Side-chain choices for a minibinder against an N-acetyltransferase domain

This site on an N-acetyltransferase domain-containing protein poses a mixed chemical problem. It is made largely of loops, where leucine, proline and tryptophan lie among arginines and glutamates, so a binder must cover nonpolar surface without leaving charges buried and unpaired.

Target sequence: MPHPHQTPVDIRPLTPDLWPALVDLFGERGAANGCWCMYARIGAAYRKRPAAANKADFEAVVRQGPPPGLLAFEGDLPVGWCQVTPRDAVPWLDRVWRLKRVDDQPVWSLTCLYIRIGHRRHGLATRLVEAALETARAAGAPALEAYPLDGELSPSATSTGYVSTFTRLGFELVAKRSPERPIMRYEFGE

Starting binder, with 65 residues: NLTREEIYAFAQRYLRSAYEIYKNYMAELRASGKDTEEERKLIREEYEEHVVELNEFLRELLAAL

Backbone model:
């Protein structure tokens, strides 16, 4: 049986000194298909070049700053990641008709959510999204925007899908240009 | 729990939707006055990526049966 509270989870911004921890988390595969979270910056081009090029480009993003996202740790072990950054720092989203901006608000975007194999449990994703909310709020963003995979495609079963996590945390639908990847926002008010 | 039939019905709907998105994007490009071969290529590449993502999602649903 998993023990979700056995080791506290510590969540920290991805500063350059933590780059080796991200490399450990992503492994030789580079997250998904060698993407190194570059899709939101360069689009489908990430598939047309070696994973090492994506890795190098993302390392440059981290070194330039500000931190592009958050790492989660159990003790010294990196176990999770999410990219959270101003939407303007991930400009490819406006090149994708299904994800293009719904308005001119300078929202922050949560993209790229990755959990270490063997540590995939419902609570870790929730904690990462909660930390992303605090990060965006502290930065003065008007909202945090997310593009979750719609796990509600399973009408005949108890859904544990990605959308349900965001809904429980108070995100609301703002656009649905593709049925599997709605655009959702948590607006901070004021 | 999803049935295999439900998964394929979702796949058909989502693939149709992906094609409609592609058509809308091409129509916007043509109306923009910035319709170049390079821009068309980018739109086609995004459609291909969308289809890849949908196929990976479908594979995950089928593996969970």
């Amino acid at each position: 049986m998993p023990h979700p509270h056995q080791t506290p989870v510590d969540i920290r911004p991805l500063t350059p000194d933590l780059w080796p921890a991200l490399v450990d988390l992503f492994g030789e595969r580079g997250a998904a298909n060698g993407c190194w979270c570059m899709y939101a910056r360069i689009g489908a081009a990430y598939r047309k070049r070696p994973a090492a090029a994506n890795k190098a480009d993302f390392e440059a993003v981290v070194r330039q700053g500000p931190p592009p996202g958050l790492l989660a740790f159990e003790g010294d072990l990196p176990v999770g990641w999410c990219q959270v950054t101003p939407r303007d720092a991930v400009p490819w989203l406006d090149r994708v008709w299904r994800l293009k901006r719904v308005d001119d608000q300078p929202v922050w975007s949560l993209t790229c959510l990755y959990i270490r194999i063997g540590h995939r449990r419902h609570g870790l994703a929730t904690r990462l999204v909660e930390a992303a909310l605090e990060t965006a709020r502290a930065a003065g963003a008007p909202a945090l925007e997310a593009y979750p995979l719609d796990g509600e495609l399973s009408p005949s079963a108890t859904s544990t899908g990605y959308v349900s996590t965001f809904t429980r945390l108070g995100f609301e639908l703002v656009a649905k240009r593709s049925p599997e990847r709605p655009i959702m926002r948590y607006e901070f008010g004021e | 729990n999803l049935t295999r039939e439900e998964i394929y019905a979702f796949a058909q709907r989502y693939l149709r939707s992906a094609y409609e998105i592609y058509k809308n994007y091409m129509a916007e490009l043509r109306a923009s006055g910035k319709d170049t071969e390079e821009e068309r290529k980018l739109i086609r590449e995004e459609y291909e990526e969308h289809v890849v993502e949908l196929n990976e999602f479908l594979r995950e649903l089928l593996a969970a049966l």

Each round mutates the current lead, the best design so far. All structures, and all verdicts on binding, come from computation rather than measurement.

1. Tyr25Arg replaces a first-helix tyrosine that lies against the target's Arg95 and Trp97 and hydrogen-bonds to the Arg95 backbone. The variant is predicted to be a better binder than the start, and it becomes the lead. Arg25 keeps only the Trp97 contact, but the binder shifts, and its Tyr14 and Glu46 gain hydrogen bonds to the target backbone. The benefit may come from this repositioning.

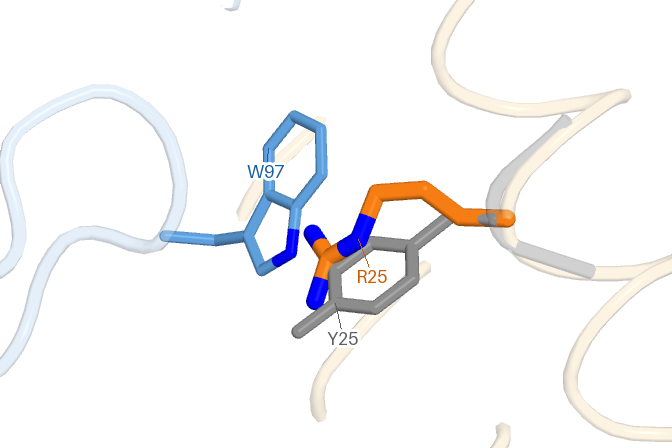
Tyr25Arg beside target Trp97, with the old binder laid onto the new pose, the old side chain gray, the new one orange and the target blue. Here and below, any dashes link polar atoms that lie close in one sampled model; some don't hold up in repeat predictions, and the text doesn't count them.

2. Glu46Val removes a second-helix glutamate that touches target Val96 and Trp97 and hydrogen-bonds to the Trp97 backbone. Computed binding is far weaker than that of the current lead. No reliable binding geometry emerges, so contacts cannot establish the cause, though this lead may depend on that hydrogen bond.

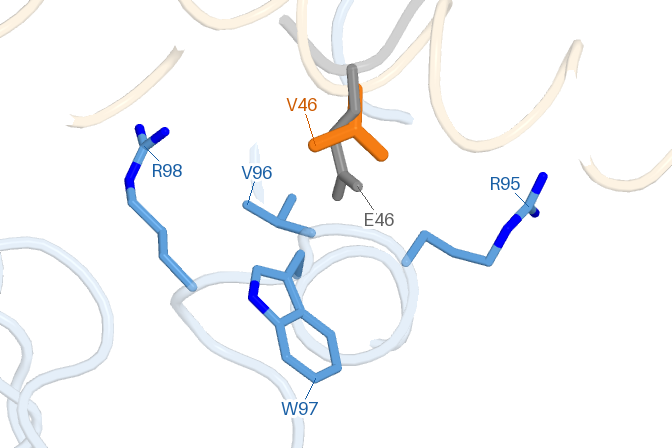
Glu46Val beside target Arg95, Val96, Trp97 and Arg98.

3. Glu53Ile changes a residue that hydrogen-bonds to target Tyr39 and forms a salt bridge with Arg98. Under this mutation, predicted affinity falls sharply. The binder cannot be placed with confidence. A plausible reason is that isoleucine offers these polar target groups no hydrogen-bonding partner.

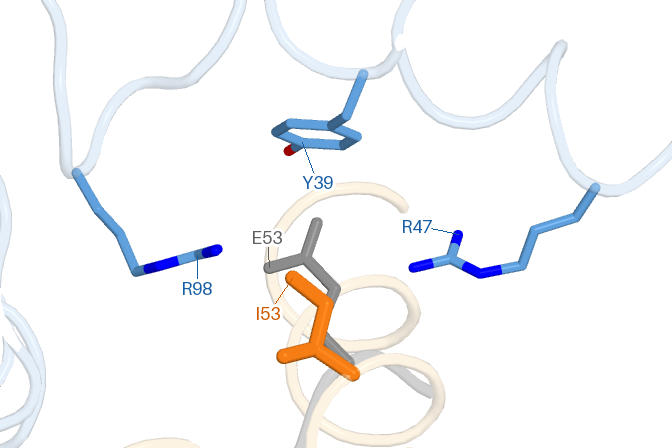
Glu53Ile laid onto the earlier pose, with target Tyr39, Arg47 and Arg98.

4. Arg13Leu replaces an arginine that only grazes target Glu152. Next to the current lead, the variant is expected to bind about equally well. Leu13 makes no lasting contact, suggesting that the position contributes little in this pose. The lead keeps Arg13.

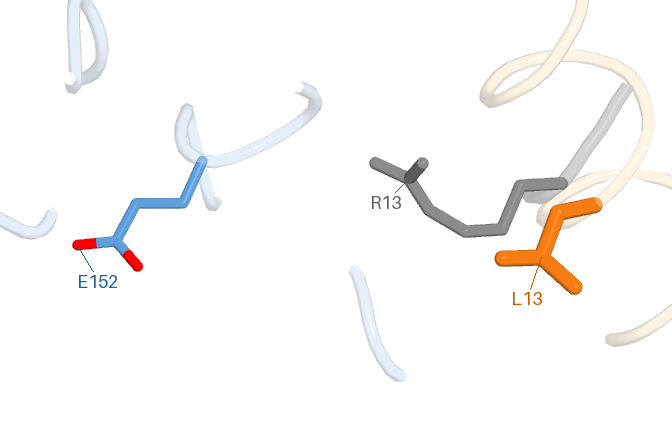
Arg13Leu near target Glu152.

5. Leu61Ser alters a late second-helix residue at the fringe of target Leu153. The result is predicted to be a better binder and is carried forward. Ser61 hydrogen-bonds to the backbone of target Ala157, and in a shifted pose binder Ser17 bonds to target Glu180. A small hydroxyl probably suits exposed loop backbone better than a poorly seated leucine.

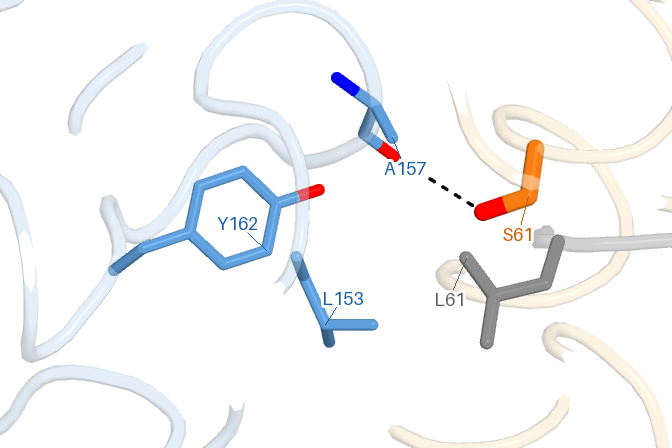
Leu61Ser with target Leu153, Ala157 and Tyr162.

6. Arg59Lys changes an arginine that rests against target Arg29 despite their like charges. Modelled binding is weaker than that of the current lead. Lys59 has no stable partner, and the contact between binder Leu42 and target Trp92 disappears. Flat guanidinium groups can stack, which lysine may be unable to imitate.

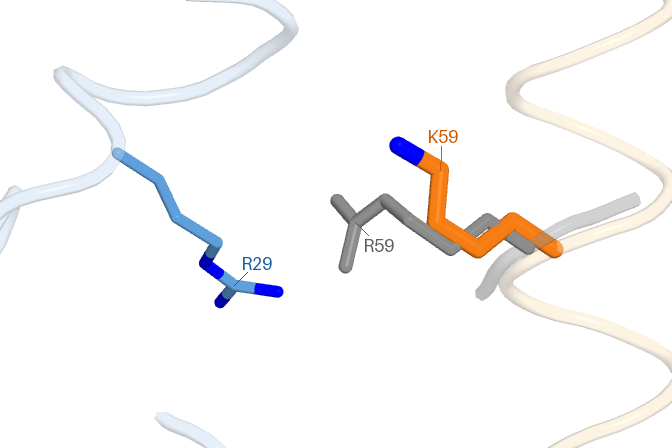
Arg59Lys near target Arg29.

7. Leu2Phe, Glu53Trp and Glu60Gly come together. On the target, Leu2 touches Leu153 and Ala157, Glu53 pairs with Arg98 and Arg181, and Glu60 bonds to the Ser159 backbone. Predicted affinity drops steeply. The pose shifts, with Phe2 against target residues 152 to 154, Trp53 against Leu149 and Gly60 disengaged. Losing polar contacts at position 53 may hurt, as in round 3, but the mutations cannot be separated.

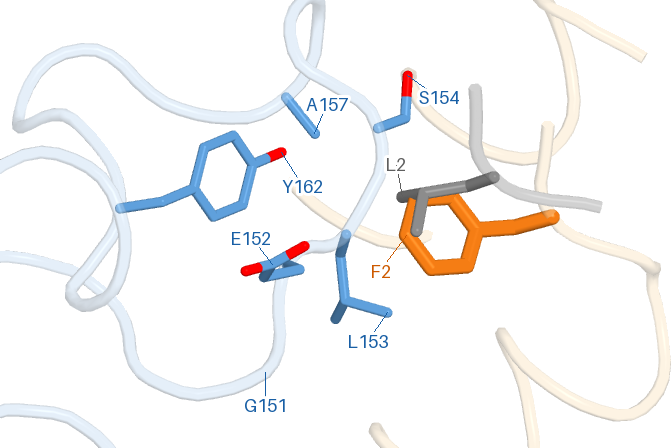
Leu2Phe among target Glu152, Leu153, Ser154 and Ala157.

8. Phe57Leu and Glu60Ala shrink a ring that touches target Leu149 and Leu153 and a glutamate bonded to the Ser159 backbone. Next to the current lead, this variant is predicted to bind better, and both mutations stay. The binder shifts, Leu57 adds target Pro155 to its contacts, and Ala60 touches Pro155 while forming a backbone-to-backbone hydrogen bond with Ser156. Together, the smaller side chains may let the helix sit closer to this loop.

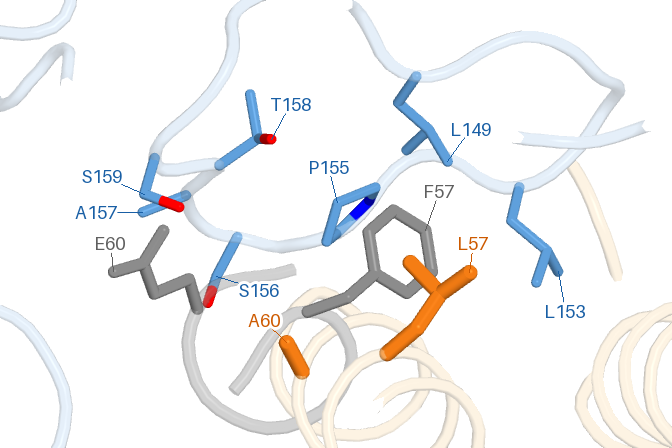
Phe57Leu and Glu60Ala with target Leu149, Leu153, Pro155 and Ser156.

9. Arg13Lys, Glu56Phe and Ala60Gln alter, respectively, salt bridges to target Glu152 and Arg47 and the contact with Pro155 and Ser156. The combination is predicted to be a poorer binder. Lys13 disengages, Phe56 meets target Asn33, and Gln60 touches Ala157 instead of its former partners. Lost charge pairing and a looser fit against the loop could both contribute.

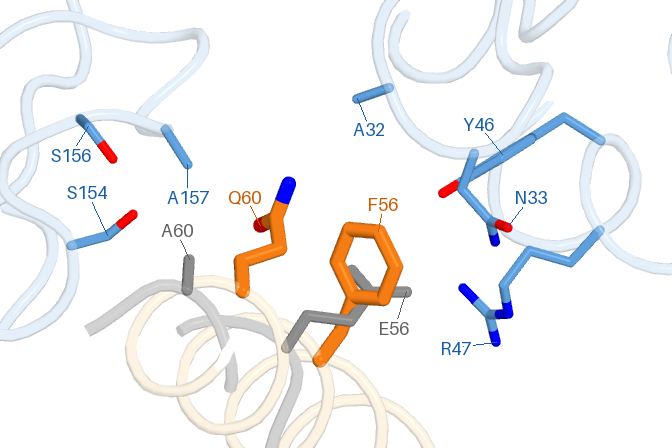
Ala60Gln and Glu56Phe with target Asn33, Arg47, Ser156 and Ala157.

10. Arg25Thr and Glu49Asp shorten an arginine lying on target Trp97 and a glutamate that touches Ala44 and pairs with Arg47. Computed binding is weaker than that of the current lead. Both new residues keep those partners, but binder Glu46 and Ala60 lose their hydrogen bonds to the target backbone. The cost may therefore be indirect, and neither mutation can be blamed alone.

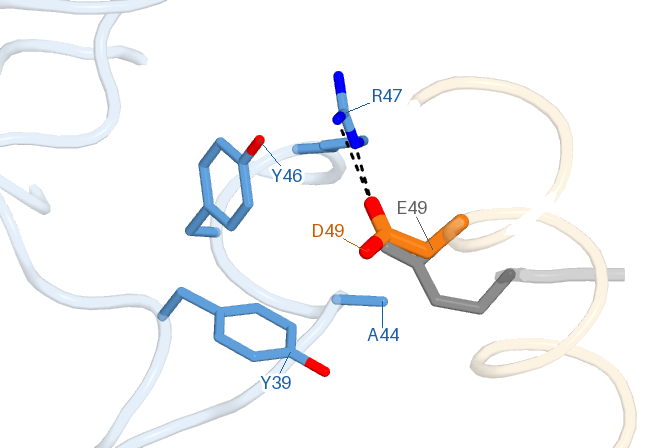
Glu49Asp with target Tyr39, Ala44, Tyr46 and Arg47.

11. Glu46Asp shortens the acid that hydrogen-bonds to the backbone of target Trp97. Predicted affinity moves upward, and Asp46 joins the lead. The bond persists, while binder Glu49 and Val52 lose some packing. Contacts do not explain the gain, although a shorter side chain may cost less to hold still.

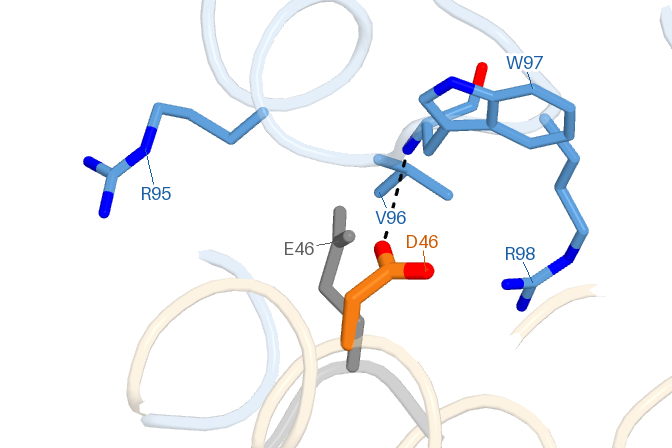
Glu46Asp beside target Arg95, Val96, Trp97 and Arg98.

12. Arg25Met puts an uncharged, flexible chain in place of the arginine on target Trp97. Next to the current lead, it is expected to bind far worse. Met25 still touches Trp97, but hydrogen bonds from binder Asp46 to the Trp97 backbone and from binder Glu53 to target Tyr39 vanish. Position 25 seems to influence how the other helix sits.

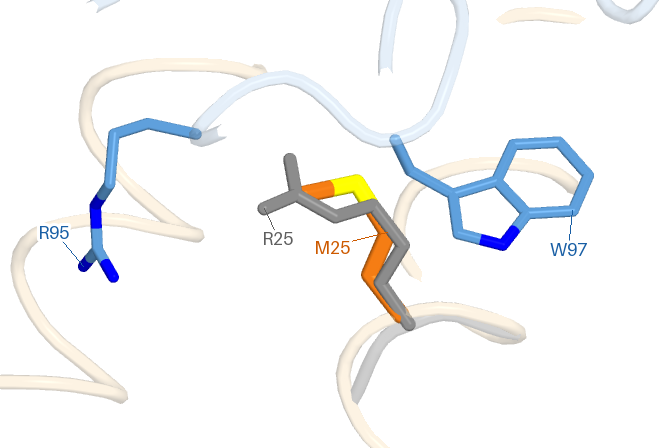
Arg25Met with target Arg95 and Trp97, the old binder laid onto the new pose.

13. Leu57Tyr enlarges the leucine nestled among target Leu149, Leu153 and Pro155. The variant is predicted to be a much poorer binder. Tyr57 loses Pro155, and binder Ile7, Phe10 and Tyr14 lose contacts with target Glu152 or Leu153. The bulky phenol probably disturbs the fit of this loop against both helices.

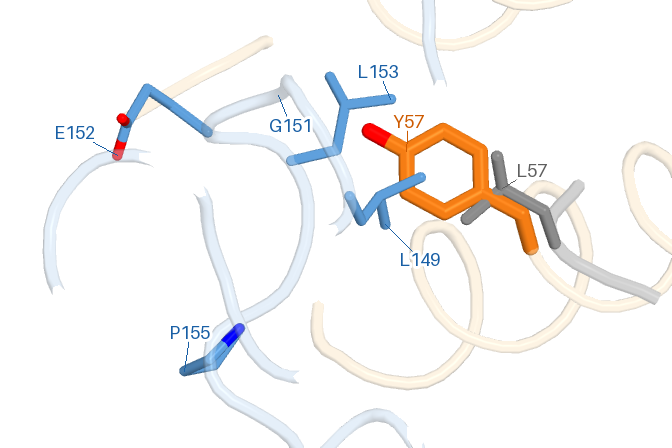
Leu57Tyr among target Leu149, Glu152, Leu153 and Pro155.

14. Arg25Phe brings an aromatic ring to the position touching target Trp97. Modelled binding is about on par with that of the current lead, which retains arginine. Phe25 reaches target Trp97, Arg98 and Arg177, but binder Ile21 and Asp46 lose their hold on Trp97. Gains and losses appear to cancel.

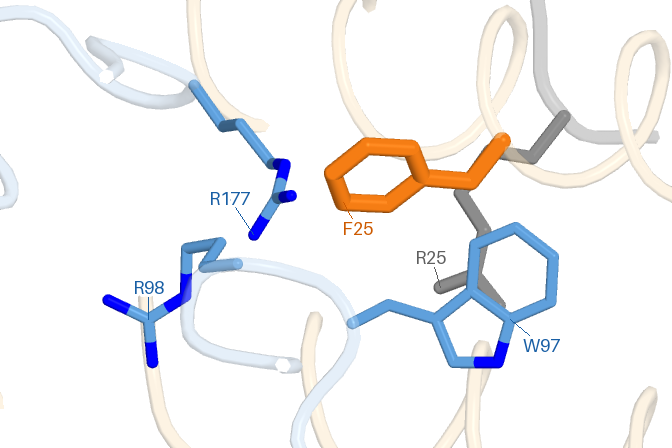
Arg25Phe with target Trp97, Arg98 and Arg177.

15. Arg30Lys, His50Ser and Leu54Ile are combined. Arg30 has no regular partner, His50 lies against target Arg98 and hydrogen-bonds to Glu180, and Leu54 also touches Glu180. Predicted affinity falls a long way. Lys30 remains unengaged, while Ser50 and Ile54 only skim the target. The mutations at 50 and 54 are the likelier causes, though neither is tested alone.

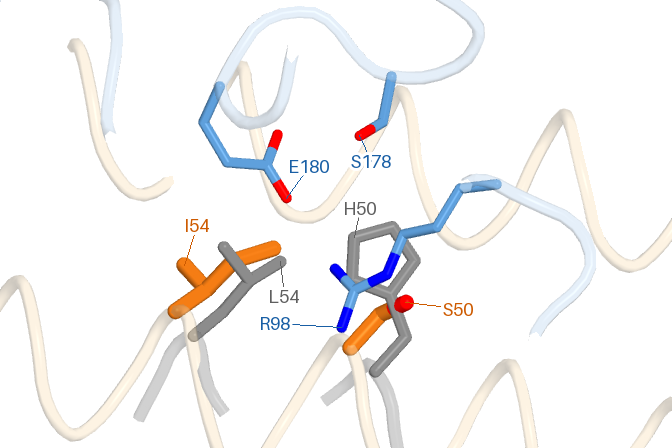
His50Ser and Leu54Ile with target Arg98, Ser178 and Glu180.

16. Phe10Ile, Glu49Asp and Glu53Gln change a ring on target Glu152 and Leu153, an acid paired with Arg47, and an acid engaging Tyr39 and Arg98. Next to the current lead, the variant is predicted to bind better, and all three are kept. Ile10 preserves the packing, Asp49 retains its salt bridge while adding target Ala44 and a hydrogen bond to Tyr39, and Gln53 hydrogen-bonds to Tyr39 and Arg98. This polar network may explain the shared gain, which comes even as binder Asp46 loses its backbone bond.

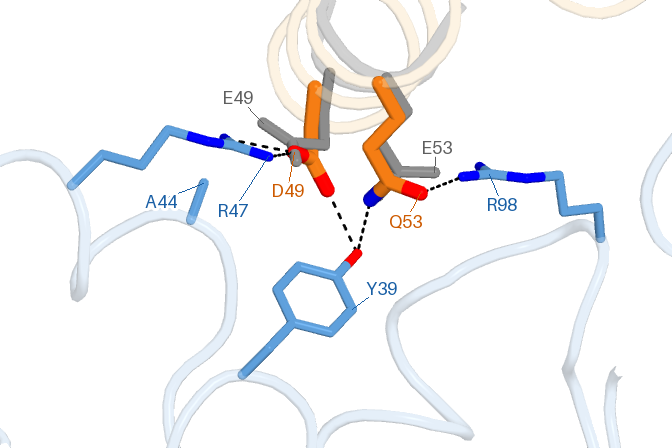
Glu49Asp and Glu53Gln with target Tyr39, Ala44, Arg47 and Arg98.

17. Ser17Asn enlarges a small residue resting on target Pro179. The variant is predicted to be about on par with the current lead, so serine stays. Asn17 keeps the proline contact, and binder Ile21 loses target Ser178. The amide apparently adds nothing useful.

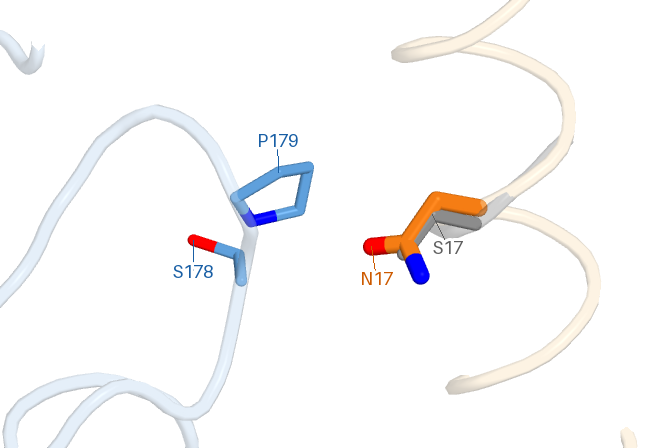
Ser17Asn beside target Ser178 and Pro179.

18. Asp46Val replaces an acid that now only brushes target residues 95 to 98. Computed binding roughly matches that of the current lead, which keeps aspartate. Val46 touches target Trp92 and Val96, while binder Ala60 loses its bond to target Ser156. The contrast with round 2 suggests that valine is tolerable once the interface no longer relies on a hydrogen bond here.

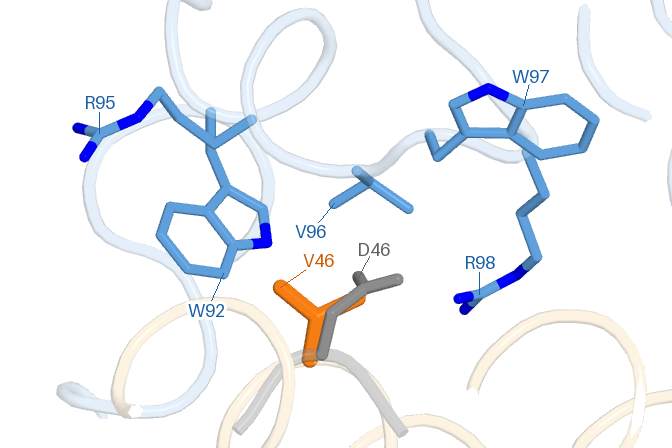
Asp46Val with target Trp92, Val96 and Trp97.

The best design overall is that of round 16, which is predicted to bind far better than the start and has a confidently modelled interface. It carries Phe10Ile, Tyr25Arg, Glu46Asp, Glu49Asp, Glu53Gln, Phe57Leu, Glu60Ala and Leu61Ser.

Final sequence: NLTREEIYAIAQRYLRSAYEIYKNRMAELRASGKDTEEERKLIREDYEDHVVQLNELLRASLAAL

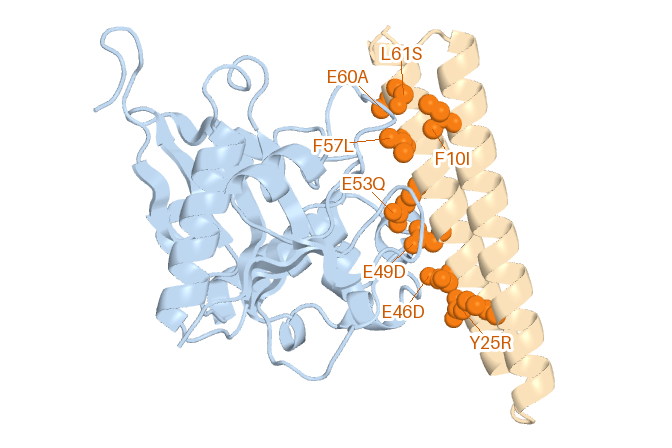
The final complex, with the target pale blue, the binder pale orange and side chains that differ from the start as orange spheres.

Along the target loop from Leu149 to Ser156, the predictions favor compact side chains: binder Ile7, Ile10 and Leu57 around target Leu153, with small residues at binder positions 60 and 61. Binder Tyr14 spans this loop and the target's Pro179 and Glu180. Tyrosine at position 57 is strongly disfavored.

Facing target Tyr39, Arg47 and Arg98, the predictions favor polar partners: acids at binder positions 49 and 56, and at 53 a hydrogen-bonding residue that need not be charged. Hydrophobic replacements at 53 are best avoided, as is giving up binder His50 and Leu54 together beside target Glu180.

At target Trp97, the predictions favor binder Ile21 with arginine at position 25, where phenylalanine does about as well and methionine much worse. What position 46 needs depends on the rest of the interface, so a mutation judged in one lead deserves a fresh look in another.